The target is a LysR family transcriptional regulator from Bacillota, possibly a single domain of it: MKAGYSLWIKSDDGTKVFGQGPYRLLVLVDKLGSLNKAASEMGMAYSKALNILKNAERELKIELLEREIGGVKGGGSKLTQEAKDLMEKYERFRNDAAEEIERIYEKYFA

The starting binder is a nanobody: QVKLQESGGGLVQPGGSLRLSCASSVPDFMLMTHGWYRQAPGKQRELVAGIRVLGRTNYADSVKGRFTISRDDAKNTVFLQMNSLTTEDTAVYYCNARDFLDVSGEGYWGQGTQVTVSS

Backbone model:
């Protein structure tokens, strides 16, 4: 048996800003080169995926996607360095939290 | 059903090279952190190399500069290139895949492949 939970960064008013869903979306943007393809892979509409990222950008005061790469055949989506830094911090935050939660779980339920 | 299958182990002379492969059928391969671990006789399993979802890597001090981990998301495969092998590298090598968001879980493990470095 082990602890189950969900971990989100929230604004002061309690609005979810960044968490598991936005993280996975950014991973897929990085691997697939397109927010549209990333959204499709997650089974969500492009407009929903864009809104999720724009809300996180507004609350965190950073840009997560670089401006579209212009060209005759259209553009793609690339992560900013700020997005990569955020993702790394969230991953470490998640990992450290998981270790502590499991230690606490074992204290009370082992 | 086995989710991870290692291959490429064997007998090699000191100074030689081997390339290990880990074929994966884990769900959401692109969203996994992968690693290679090894266990020598009488020792605990230790991390050899890891690769995170965005490609950042980490290595045990004993293998830095000699081993390279890589991933091919299109082929659902993780690799470990092992160069300049010594007898101290003799062990069973295991592939691991773990969802970054379920770090408290064991993840998926392969059955292991034997690497033996001997003259």
């Amino acid at each position: 048996m082990k602890a189950g939970y969900s971990l989100w960064i929230k604004s002061d008013d309690g609005t979810k800003v960044f968490g598991q869903g936005p993280y996975r979306l950014l991973v897929l943007v990085d691997k697939l080169g397109s927010l549209n393809k990333a959204a499709s892979e997650m089974g969500m509409a492009y407009s929903k995926a864009l809104n999720i990222l724009k809300n996180a950008e507004r609350e965190l005061k950073i840009e997560l996607l670089e401006r579209e790469i212009g060209g005759v055949k259209g553009g793609g989506s690339k992560l900013t360095q700020e997005a990569k830094d955020l993702m790394e911090k969230y991953e470490r935050f998640r990992n450290d939290a998981a270790e502590e939660i499991e230690r606490i779980y074992e204290k009370y339920f082992a | 059903q086995v989710k991870l299958q290692e291959s490429g182990g064997g007998l090699v002379q000191p100074g030689g090279s081997l390339r290990l492969s880990c074929a994966s059928s884990v769900p959401d391969f692109m969203l996994m952190t992968h690693g290679w671990y090894r266990q020598a006789p009488g020792k605990q399993r230790e991390l050899v190399a890891g690769i995170r979802v965005l490609g950042r890597t980490n290595y045990a001090d004993s293998v830095k500069g000699r081993f390279t981990i890589s991933r091919d998301d299109a082929k659902n495969t993780v690799f470990l290139q092992m160069n300049s092998l010594t007898t101290e590298d003799t062990a069973v090598y295991y592939c691991n895949a773990r969802d970054f968001l379920d770090v408290s879980g064991e993840g998926y493990w392969g059955q292991g492949t034997q690497v033996t470095v001997s003259s």

The site is mostly helical, spanning target residues Gln20 to Leu32, Glu41 and Met87 to Glu99, with Lys2 in a loop. It mixes hydrophobic side chains with charges of both signs. Nanobody residues are numbered sequentially, without an antibody scheme. All structures here are computed, so every binding effect is a prediction. The starting design, which has no reliable pose on the target, is the first running best.

## Variant 1: across the CDRs

For M30E, R56Y and L101P, in CDR1, CDR2 and CDR3 respectively, predicted affinity declines from the running best. Neither design docks convincingly, so contacts cannot explain the difference.

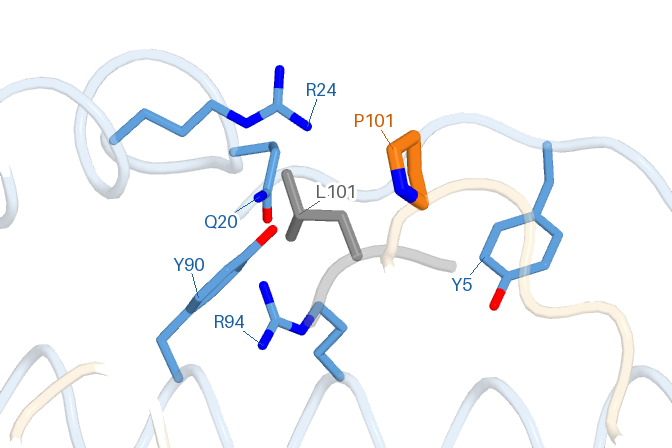
L101P near target Gln20, Arg24, Tyr90 and Arg94, with the old side chain gray, the new one orange and target residues blue. Each close-up shows one of several predicted models, with close polar atoms joined by dashes; some don't hold up in repeat predictions, and the text doesn't count them.

## Variant 2: position 101

With L101F, modeled binding improves, and the replacement is kept. A defined pose appears: Phe101 lies against target Gln20, Tyr23, Arg24 and Tyr90, and makes a backbone hydrogen bond to Arg94. A flat ring plausibly fits among tyrosines and long polar side chains better than branched leucine.

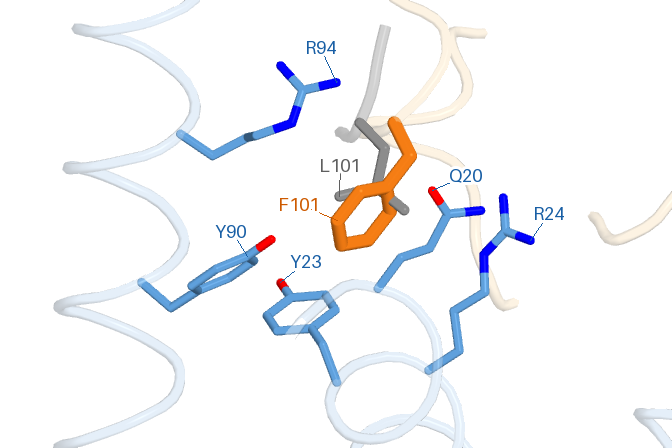
L101F with target Gln20, Tyr23, Arg24, Tyr90 and Arg94.

## Variant 3: CDR2

Checked in silico, R52S, V53P and L54I look like a large upgrade, and all carry forward. Ser52 hydrogen-bonds to target Glu91, replacing arginine's salt bridges to Glu88 and Glu91. Pro53 retains valine's contacts with target Val27 and Lys31 and adds Tyr23. Ile54 leaves target Asp30, keeps Met87 and gains Tyr23, Glu88 and Glu91.

Binder Arg56 also moves its salt bridge from Glu88 to Glu91. The loop seems better seated, though no single replacement can take the credit.

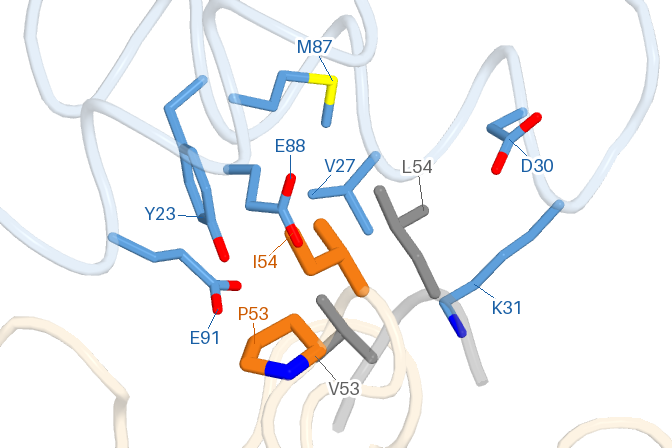
L54I and V53P with target Tyr23, Val27, Lys31, Met87, Glu88 and Glu91.

## Variant 4: CDR2 and CDR3

For S52K, I54N, D99E and F101I, predicted affinity falls far below the running best. No dependable pose remains. The changes remove the Phe101 ring and the hydrophobic Ile54, and alter the residues bonding to target Glu91 and Arg24; any could contribute.

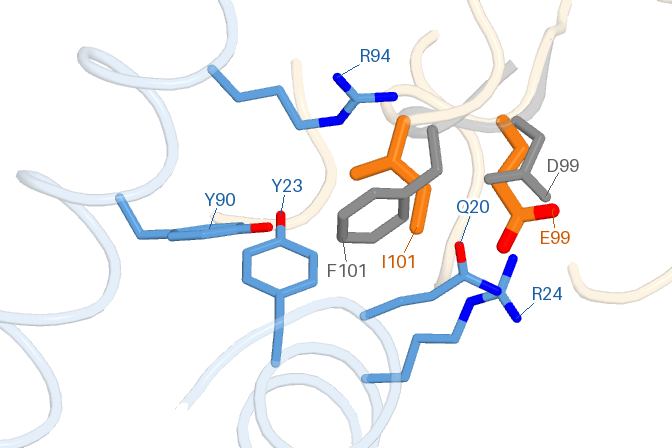
F101I and D99E laid onto the earlier design's pose, near target Tyr23, Arg24, Tyr90 and Arg94.

## Variant 5: position 53

With P53D, modeled binding weakens. Asp53 keeps proline's contacts and adds a hydrogen bond to target Tyr23, but binder Ser52 and Ile54 lose theirs to Glu91. Proline may help by holding the loop in shape, and a charge may sit poorly beside target Val27.

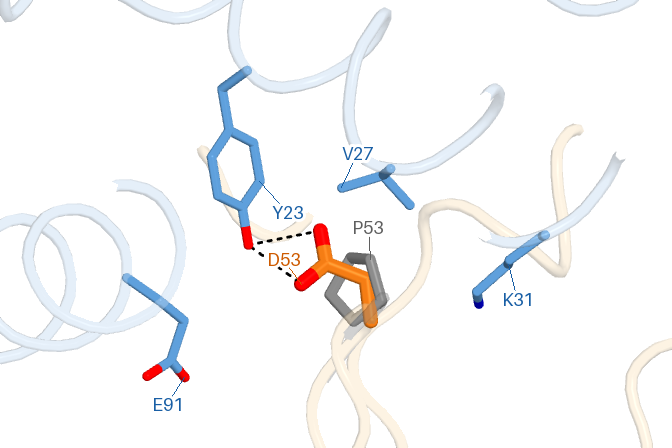
P53D with target Tyr23, Val27, Lys31 and Glu91.

## Variant 6: CDR3

In silico, F100W, F101Y and S104D look like a large downgrade. Trp100 keeps target Arg94 but loses Tyr23 and Glu91. Tyr101 leaves Tyr23, Arg24 and Tyr90 for target Ser6 and Leu7, and Asp104 loses serine's faint touch on Lys2. The larger aromatics may not fit where the phenylalanines sit.

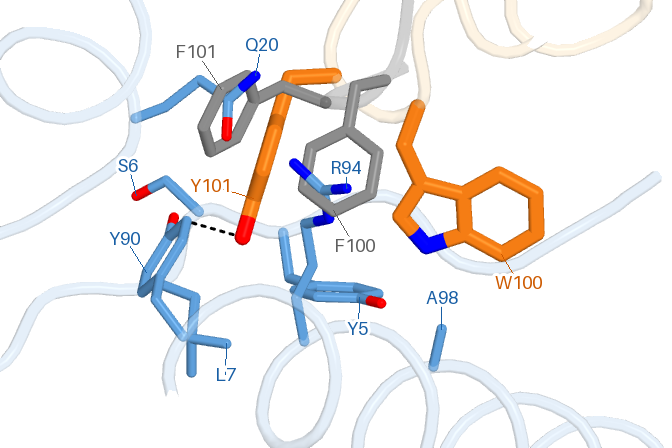
F101Y and F100W with target Ser6, Leu7, Gln20, Tyr90 and Arg94.

## Variant 7: position 104

For S104Y, predicted affinity stays about level with the running best, and serine stays. Tyrosine rests against target Lys2 and Ala3, where serine only grazes Lys2. Extra contact at this edge of the site apparently adds little.

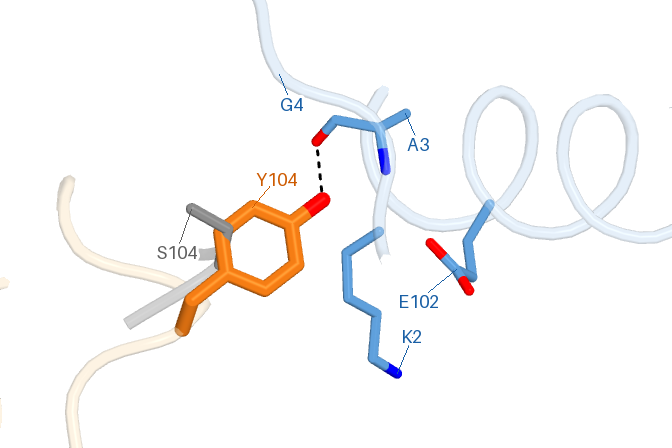
S104Y with target Lys2 and Ala3.

## Variant 8: position 31

With L31Y, modeled binding weakens sharply. Binder Leu31 nestles against target Arg24, Val27 and Leu28. Tyrosine loses Val27, while neighboring binder Met30 loses target Leu32 and Glu41. The long ring probably displaces CDR1 from a patch suited to leucine.

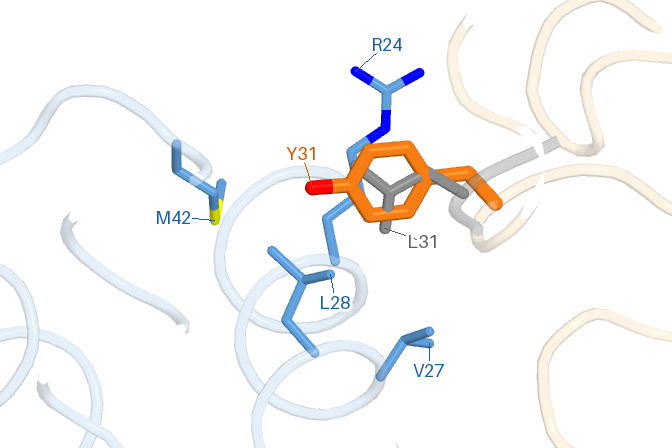
L31Y with target Arg24, Val27 and Leu28.

## Variant 9: CDR1 and CDR3

Checked in silico, M30L, D102A, V103P and S104K look like an upgrade, and this becomes the running best. Leu30 keeps methionine's packing on target Leu28, Lys31 and Leu32, without Glu41. Ala102 gives up a marginal contact with target Arg94, Pro103 shifts from Tyr5 to Lys2, and Lys104 forms a backbone hydrogen bond to Lys2.

Binder Phe100 gains target Asn95, while Ile54 loses Tyr23 and its hydrogen bond to Glu91. Proline may stiffen CDR3, but these mixed changes do not identify the source of the gain.

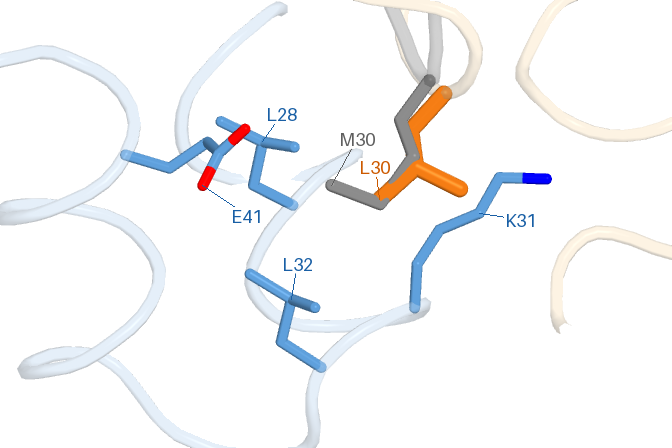
M30L with target Leu28, Lys31, Leu32 and Glu41.

## Variant 10: across the CDRs

For L30G, R56V, D99E and F101D, predicted affinity drops steeply from the running best. Gly30 has no side chain to pack, and Val56 loses the salt bridge to target Glu91. Glu99 still pairs with target Arg24. Asp101 gains a salt bridge to Arg94 but abandons the ring's other partners, so the new charge pair does not rescue this combination.

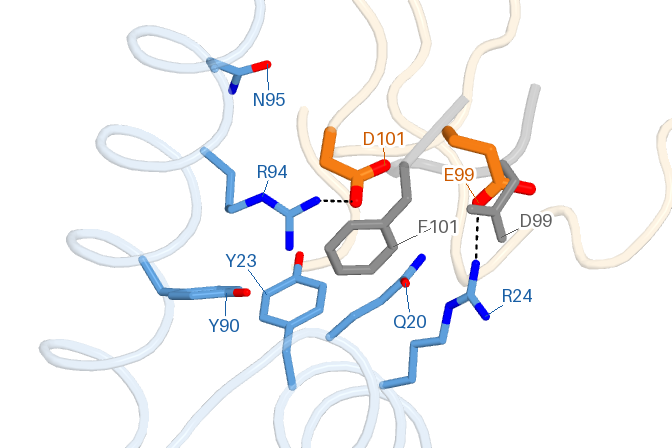
F101D and D99E with target Gln20, Tyr23, Arg24, Tyr90 and Arg94.

## Variant 11: across the CDRs

With L30M, L31F, R56H and E106D, modeled binding is much weaker. Met30 misses target Leu32, Phe31 keeps leucine's partners, and Asp106 gains a salt bridge to target Lys2. His56 retains only Glu88, losing Arg92 and the salt bridge to Glu91. That loss is a plausible cause, though it is not isolated.

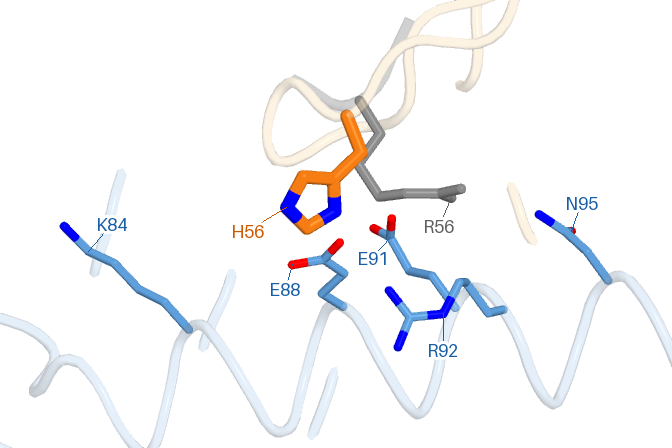
R56H with target Glu88, Glu91 and Arg92.

## Variant 12: position 53

In silico, P53F looks like a major downgrade. The pose becomes uncertain, where proline had rested on target Val27 with a backbone hydrogen bond to Lys31. As with aspartate, losing proline's rigidity may matter, and phenylalanine may also be too bulky.

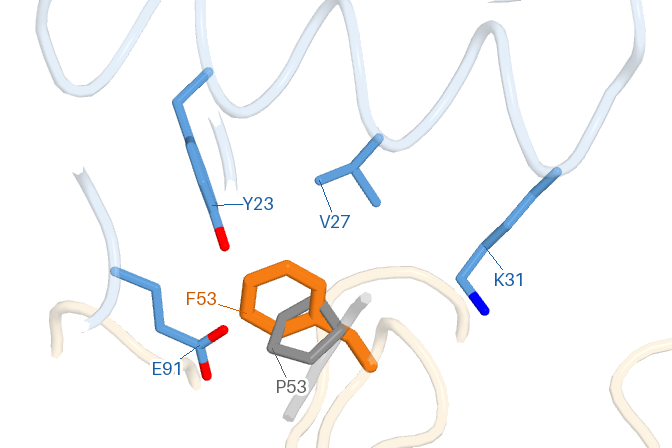
P53F near target Tyr23, Val27 and Lys31.

## Variant 13: CDR2 and CDR3

For S52T, R56T, F100V and F101D, predicted affinity lies far below the running best. Thr52 preserves the hydrogen bond to target Glu91, but Thr56 only brushes the glutamates. Val100 holds just target Tyr23. Asp101 bonds to Gln20 and Arg94 while losing Tyr23, Arg24 and Tyr90. These small side chains probably leave too much of the site uncovered.

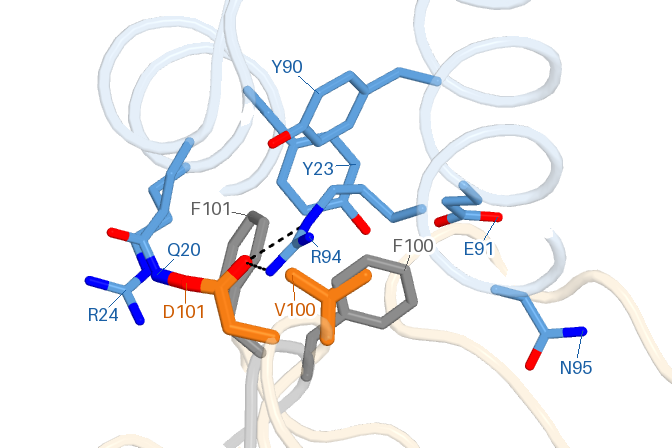
F101D and F100V with target Gln20, Tyr23, Tyr90, Glu91 and Arg94.

## Variant 14: across the CDRs

With L31Y, P53Y, D99E and F101S, modeled binding deteriorates badly. No pose is credible enough to read contacts from. The result agrees with the earlier costs of L31Y and of a ring at binder position 53, and Phe101 is gone as well.

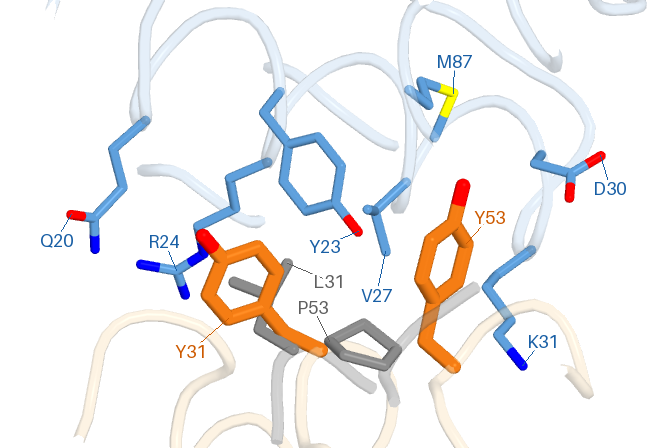
P53Y and L31Y near target Tyr23, Arg24, Val27 and Lys31.

## Variant 15: position 30

Checked in silico, L30V looks like a wash, and leucine stays. The shorter valine keeps target Lys31 but no longer reaches Leu28 or Leu32, suggesting that these contacts are dispensable from this position.

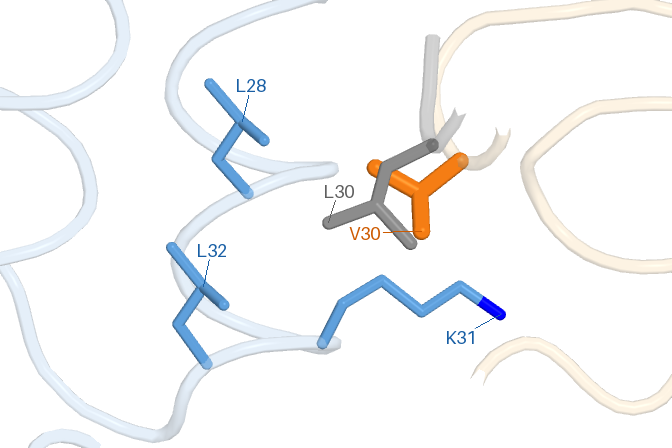
L30V with target Leu28, Lys31 and Leu32.

## Variant 16: CDR2 and CDR3

For S52R, R56I and D99N, predicted affinity declines greatly from the running best. Arg52 forms a salt bridge to target Glu91 as Ile56 loses one, and neutral Asn99 forfeits the salt bridge to Arg24. Binder Ile54 and Phe100 also shed contacts. Supplying the positive charge from position 52 does not offset these losses.

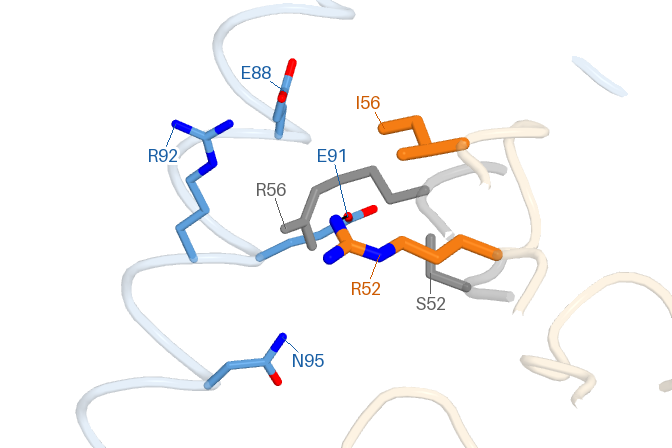
R56I and S52R with target Glu88, Glu91 and Arg92.

## Variant 17: across the CDRs

With L31S, S52N and F101L, modeled binding is far weaker, and no clear pose emerges. Ser31 removes hydrophobic bulk facing target Val27 and Leu28, Asn52 alters a partner of Glu91, and Leu101 undoes the replacement that first gave a pose. Their effects cannot be separated.

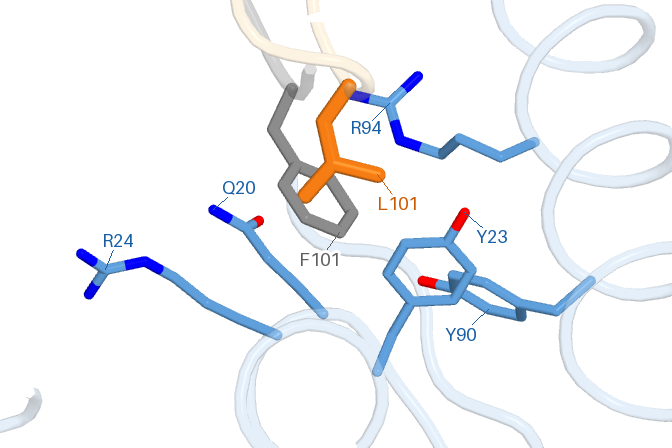
F101L near target Gln20, Tyr23, Arg24, Tyr90 and Arg94.

## Variant 18: CDR2 and CDR3

In silico, I54P, F100Y and F101Y look like a severe downgrade, without a trustworthy pose. Proline could distort CDR2 where Ile54 meets target Met87, Glu88 and Glu91. The added hydroxyls could also be hard to accommodate where the phenylalanines pack.

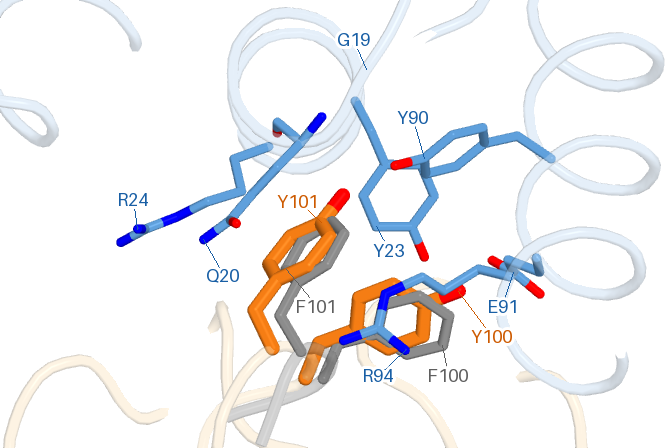
F101Y and F100Y near target Tyr23, Arg24, Tyr90, Glu91 and Arg94.

## The final design

The overall best is variant 9, which has a confidently modeled interface and is predicted to bind far better than the start. It carries M30L, R52S, V53P, L54I, L101F, D102A, V103P and S104K: QVKLQESGGGLVQPGGSLRLSCASSVPDFLLMTHGWYRQAPGKQRELVAGISPIGRTNYADSVKGRFTISRDDAKNTVFLQMNSLTTEDTAVYYCNARDFFAPKGEGYWGQGTQVTVSS

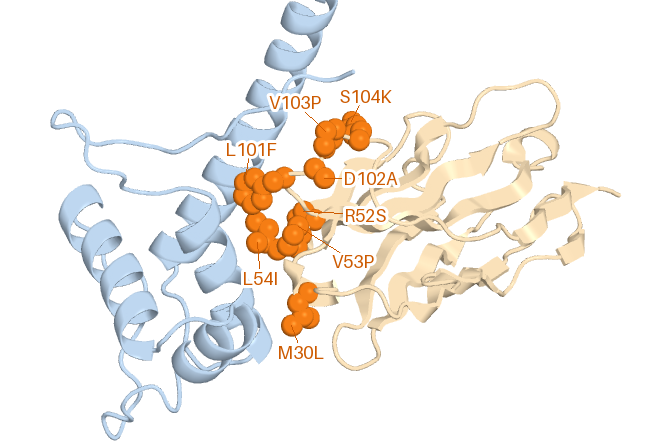
The final complex, with the target pale blue, the binder pale orange and side chains that differ from the start as orange spheres.

## What this target wants

The predictions favor phenylalanine at binder position 101, among target Gln20, Tyr23, Arg24, Tyr90 and Arg94. Single replacements also support leucine at 31, against target Val27 and Leu28, and compact, rigid proline at 53, against Val27.

Evidence from combined replacements favors Phe100 beside target Tyr23 and Arg94, a small hydrogen-bonding Ser52 at Glu91, and hydrophobic Ile54 at Met87. The favored charges are binder Arg56 opposite Glu91 and Asp99 opposite Arg24. Framework Asp73 also pairs with target Lys31, though it is never varied. There is more freedom at binder position 30, where leucine and valine fare alike, and at peripheral 104.

The predictions argue against tyrosine at 31 and against aspartate or phenylalanine at 53. Less directly, they discourage replacing Arg56, enlarging either CDR3 phenylalanine, or trading those rings for small or charged residues. A new hydrogen bond or salt bridge is not expected to help if the surrounding fit is lost.